Designing a Minibinder Against a Phage-Related Protein

A site made of strands, loops and the end of a helix poses a mixed chemical problem: a binder must cover nonpolar side chains while finding partners for the polar groups it shields from water. Here the target is a phage-related protein from the Microgenomates group, and the binder is a helical minibinder of 68 residues. All structures and binding outcomes below are computed predictions, not measurements.

Target sequence: MYKIVYYTSPSGKSPIKEFINRSEARLRRKIVRQIDYLEEFGLTVQNRYLRKLSGTPLWESRILGGDNTRIISVAVIEKTVVVLHIFKKKSNKTPPGDIKISLQRYKGLTKYT

Starting binder sequence: SEDEADDAEIERNEAQLSPIQKRFFRHFRRVLRNNVRDGQLTEKEGRQLLKAYARESAAEAARERARQ

In silico complex, binder last:
Amino acid sequence: MYKIVYYTSPSGKSPIKEFINRSEARLRRKIVRQIDYLEEFGLTVQNRYLRKLSGTPLWESRILGGDNTRIISVAVIEKTVVVLHIFKKKSNKTPPGDIKISLQRYKGLTKYT
Amino acid sequence: SEDEADDAEIERNEAQLSPIQKRFFRHFRRVLRNNVRDGQLTEKEGRQLLKAYARESAAEAARERARQ
């Protein structure tokens, strides 16, 4: 089992929790289901729902069913996954802005080179 | 108590960190504390994660010293 931690801003707000709370019940259940998957299996095996973003420590989860929602996560220490960002995308590629937000949130949590 | 022993271990490992690792440690501790406040983690879970983070960070610091 892995522990799932939500990113919080310097002010202490959780944009992850805010996104989940704003989501319709159907989308919220799908997000929770994907987080449960990460809790069980971590960031170890790429598949149609989870992939590593090349050149970064970031992993992207894909929420199926027309919601176009992505979850960006990173491993920080053994058995710990931090959820950095959740967003809706308008194309099949992760937008550069959402990658930048995710890397900025990751910065300073652990070594990254 | 177990909690006091865990806190003492965390403090000992934090003391061994480089200045930049201490900044990472403080940032991660704040995130964990917020997750405990928000109910994502129990207080025990937050303490155990911080203990693991401190231990791994101190081991990394020791390895870096040994390379020099």

Each mutant carries one substitution in the binder and is compared with the template, the best design up to that point.

What does Glu56Arg, in the binder's third helix, do? The mutant is predicted to bind better and becomes the template. Glutamate only grazes the target's Ile77 and Glu78, whereas arginine rests against Ile77, and binder His27 gains contact with target Pro10. Removing a negative charge near Glu78 plausibly helps.

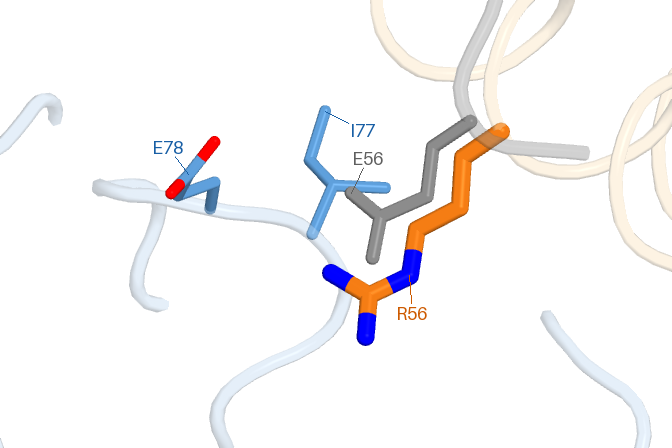
Glu56Arg is shown with the old side chain in gray, the new one in orange, and target Ile77 and Glu78 in blue. Dashes in these pictures mark polar contacts in a single prediction; the text follows the consensus of the predictions, so the two can differ.

How does Asn35His, in the second helix, fare? It is far inferior by the score. Asparagine lies against target Val5 and Tyr6 and hydrogen bonds to the Tyr6 backbone. The mutant cannot be placed reliably on the target, perhaps because a ring does not fit where the compact amide does.

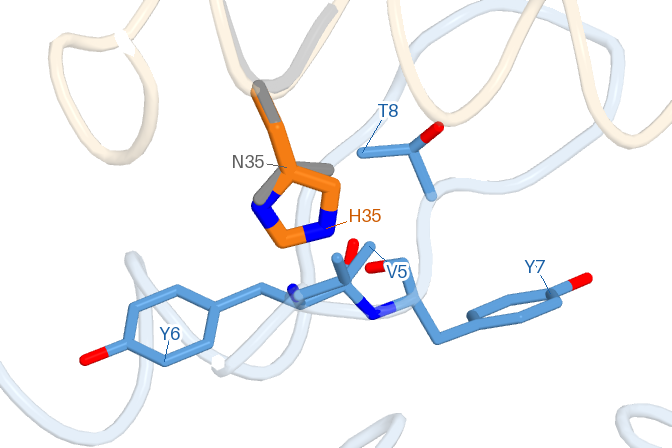
Asn35His is laid onto the template's pose, beside target Val5, Tyr6, Tyr7 and Thr8.

What follows from Leu49Ile in the third helix? This mutant is superior by the score and is carried forward. Both isomers touch target Lys3 and Thr80, so the contacts do not explain the gain.

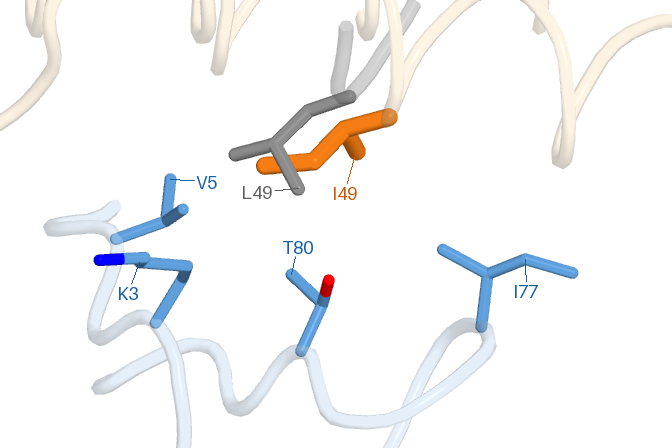
Leu49Ile appears with target Lys3, Val5, Ile77 and Thr80.

How does Phe28Leu, in the second helix, compare? It is predicted to bind worse. Phenylalanine sits against target Val76, but leucine only brushes target Leu109. Binder His27 also loses target Pro10, and binder Arg56 loses a hydrogen bond to the Val76 backbone. Leucine may be too small to fill the ring's space.

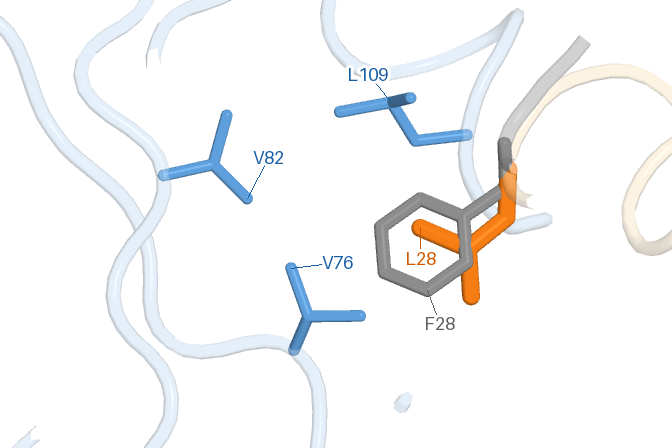
Phe28Leu is drawn with target Val76, Val82 and Leu109.

What happens with Phe24Gln, a turn earlier in that helix? The mutant is predicted to bind better and takes over as the template. Phenylalanine lies on target Leu109, Thr110 and Lys111. Glutamine contacts target Gly108, Leu109 and Thr110 and hydrogen bonds to the backbone of Lys107 and Thr110. A helix end exposes backbone groups, and pairing with them probably outweighs the lost bond from binder His27 to the Gly108 backbone.

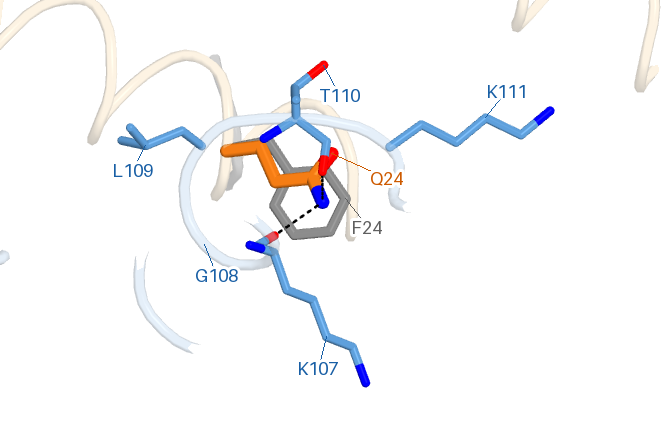
Phe24Gln is shown beside target Lys107 through Lys111.

Does Val31Met, in the second helix, change anything? Predicted binding is about the same, so the template stays. Valine touches target Thr8, while methionine reaches target Val5, Tyr6, Tyr7, Val82 and Leu109, and binder His27 regains its bond to the target's Gly108 backbone. Broader contact does not automatically make a better design.

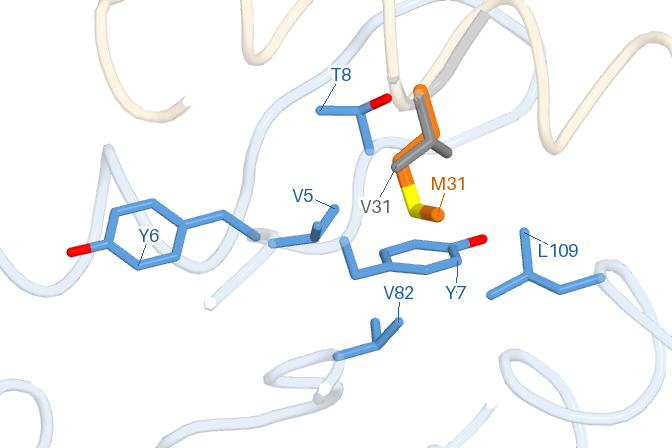
Val31Met appears among target Val5 through Thr8, Val82 and Leu109.

What is the effect of Arg30Gln, next door? The mutant is about level by the score and is not kept. Arginine hydrogen bonds to the backbone of target Pro10, whereas glutamine merely skims target Thr8, which suggests that the bond is dispensable.

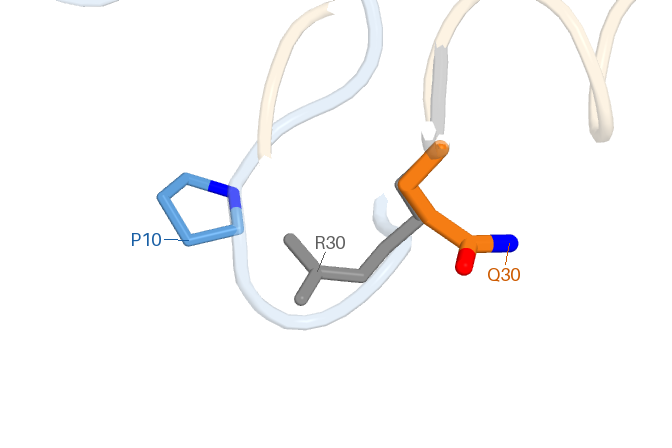
Arg30Gln is drawn with target Pro10.

How does the design respond to His27Thr in the second helix? It is predicted to bind far worse. Histidine nestles against target Tyr7, Ser9, Pro10 and Leu109 and hydrogen bonds to the Thr8 backbone. In the mutant the binder shifts, threonine meets target Gly55, and binder Gln24, Val31 and Asp38 lose target Gly108, Thr8 and Lys17, respectively. Threonine seems too short to span the surface that the ring covers.

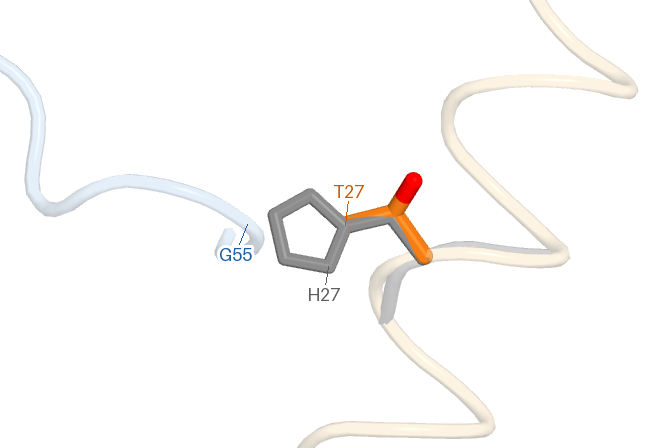
His27Thr is shown near target Gly55, with the template laid onto the new pose.

What comes of Gly46Ala in the third helix? Predicted binding is essentially unchanged, and glycine stays. Neither residue makes lasting contact with the target, so the added methyl group presumably has little to act on.

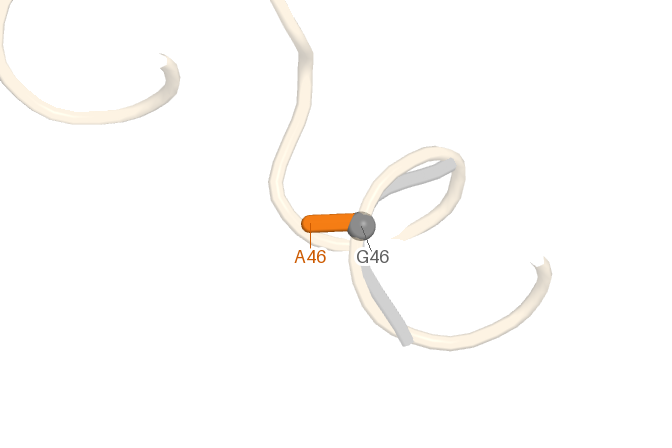
Gly46Ala is shown with no target residue close enough to draw.

Where does His27Phe stand? It roughly ties with the template by the score and is not adopted. Phenylalanine keeps the contacts with target Tyr7, Ser9, Pro10 and Leu109 and adds Gly108, but lacks the bond to the Thr8 backbone. Elsewhere, binder Arg37 gains a bond to the backbone of target Gly12, while binder Gln24, Val31 and Arg56 give up some contact. Read alongside the threonine mutant, this suggests that a ring matters more here than its hydrogen bond.

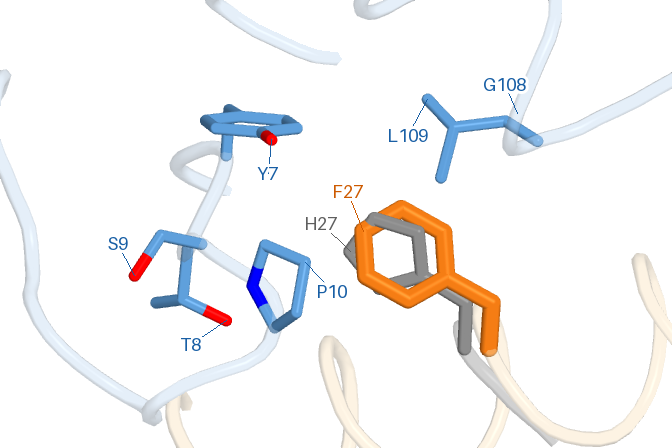
His27Phe appears with target Tyr7 through Pro10, Gly108 and Leu109.

What does Arg30Leu bring? The mutant is predicted to bind about as well as the template, which is retained. Leucine leans on target Pro10 instead of bonding to its backbone. Binder Phe28 gains target Ile77, and binder Asn34 loses its hydrogen bond to target Thr8. Position 30 appears to accept charged, polar and nonpolar side chains.

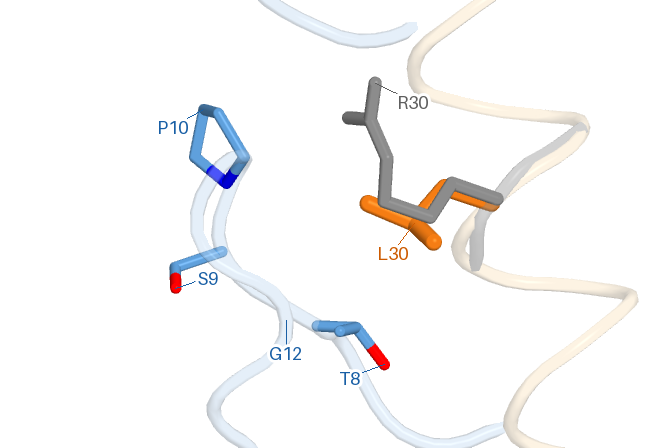
Arg30Leu is drawn with target Thr8, Ser9, Pro10 and Gly12.

How does Leu32Phe, in the second helix, turn out? By the score it is far inferior. The ring keeps leucine's contact with target Val5 and adds Thr80, and binder His27 bonds to the target's Gly108 backbone. However, binder Phe28 loses target Leu109, and binder Val31 and Asn34 no longer rest on target Thr8. The extra bulk may lever neighbouring residues out of place.

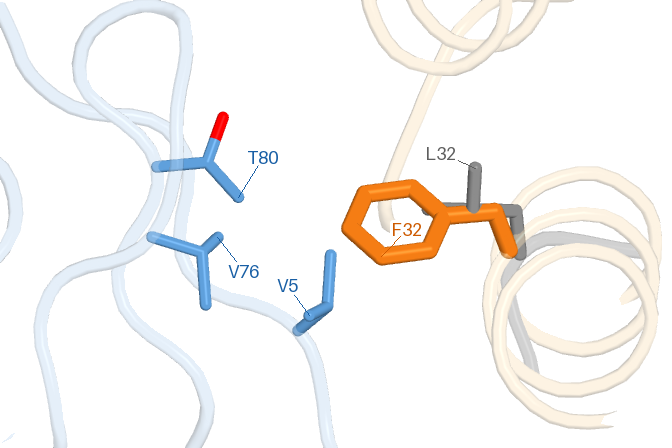
Leu32Phe is shown with target Val5, Val76 and Thr80.

What about Ile49His? This mutant is predicted to bind far worse. Like isoleucine, histidine touches target Lys3 and Thr80, and it adds a hydrogen bond to Thr80. Binder His27 gains a bond to the backbone of target Gly108, but binder Gln24 and Phe28 lose target Gly108 and Leu109, respectively. A polar ring probably suits this spot less well than leucine or isoleucine does.

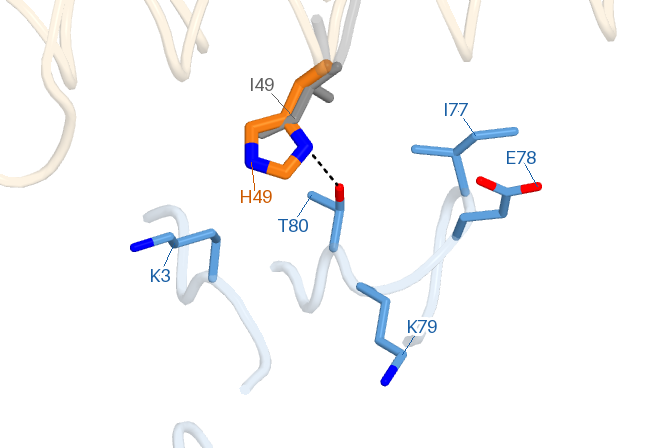
Ile49His appears beside target Lys3 and Ile77 through Thr80.

Does Arg56Lys make a difference? The two designs are comparable by the score, and arginine stays. Lysine preserves the contact with target Ile77 and the bond to the Val76 backbone but drops arginine's bond to Thr110, while binder Glu60 picks up target Lys111. Either long, positive side chain seems to serve.

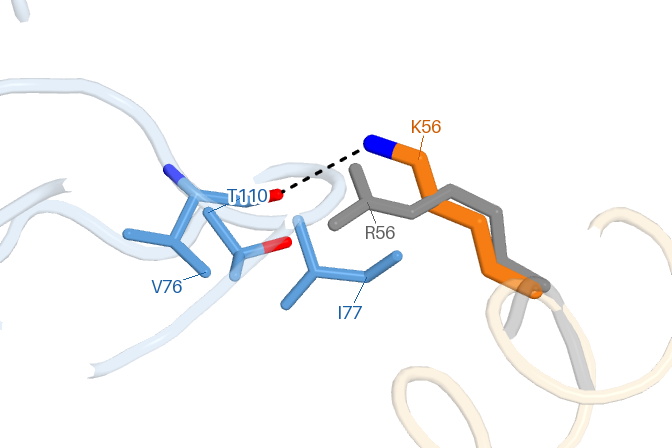
Arg56Lys is drawn with target Val76, Ile77 and Thr110.

What results from Val31Phe? The mutant is inferior by the score. Phenylalanine trades target Thr8 for the same residues that methionine reaches, and binder Arg37 gains a bond to the backbone of target Gly12. Binder Gln24, though, loses its bond to the target's Lys107 backbone and its contacts with Gly108 and Leu109. A rigid ring may force an adjustment that flexible methionine avoids.

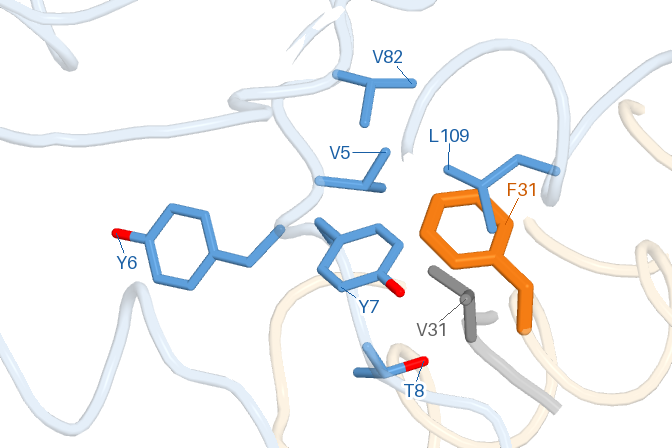
Val31Phe is shown among target Val5 through Thr8, Val82 and Leu109.

How does Phe28Gly perform? It is predicted to bind far worse. Phenylalanine covers target Val76 and Leu109, whereas the mutant docks differently, with glycine only just reaching target Glu40 and Phe41. As with leucine, lost nonpolar bulk is the likely cause, and glycine may also loosen the helix.

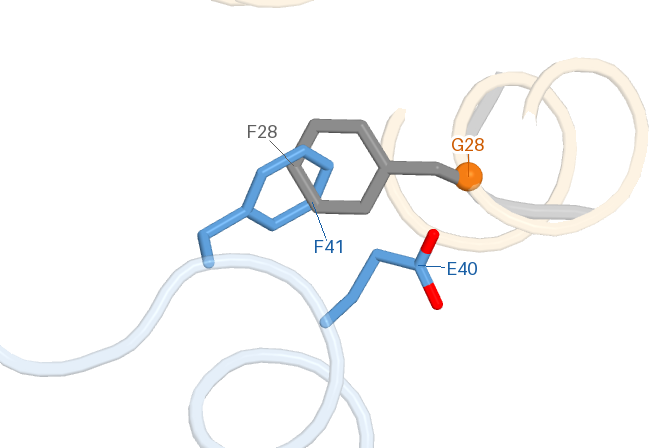
Phe28Gly is shown near target Glu40 and Phe41, with the template laid onto the new pose.

The best design overall combines Glu56Arg, Leu49Ile and Phe24Gln. It is predicted to bind far better than the starting design, and its interface is modelled with confidence.

Final binder sequence: SEDEADDAEIERNEAQLSPIQKRQFRHFRRVLRNNVRDGQLTEKEGRQILKAYARRSAAEAARERARQ

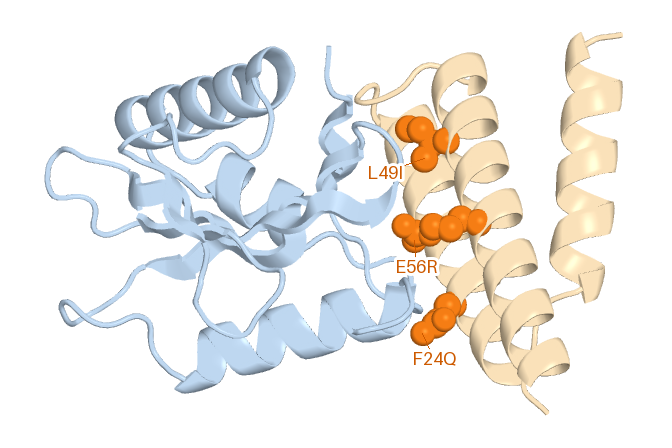
The whole final complex is shown with the target in pale blue, the binder in pale orange, and the side chains that differ from the start as orange spheres.

Against this target, the predictions favor a second helix with rings at binder positions 27 and 28: histidine or phenylalanine against the target's Tyr7 to Pro10 loop, then phenylalanine over its Val76 and Leu109. They also favor amides that pair with the target's backbone, namely binder Gln24 at the end of the target's helix and binder Asn35 along its strand. In the binder's third helix, they prefer isoleucine at 49, facing target Lys3 and Thr80, and arginine or lysine at 56, facing target Val76 and Ile77.

Binder positions 30 and 46 tolerate the substitutions tried, 31 takes valine or methionine, and 32 does better with leucine than with phenylalanine. The predictions argue against shrinking 27 or 28, and against phenylalanine at 24, 31 or 32, histidine at 35 or 49, and glutamate at 56. Extra contacts appear to be worth little when they cost neighbouring residues their fit.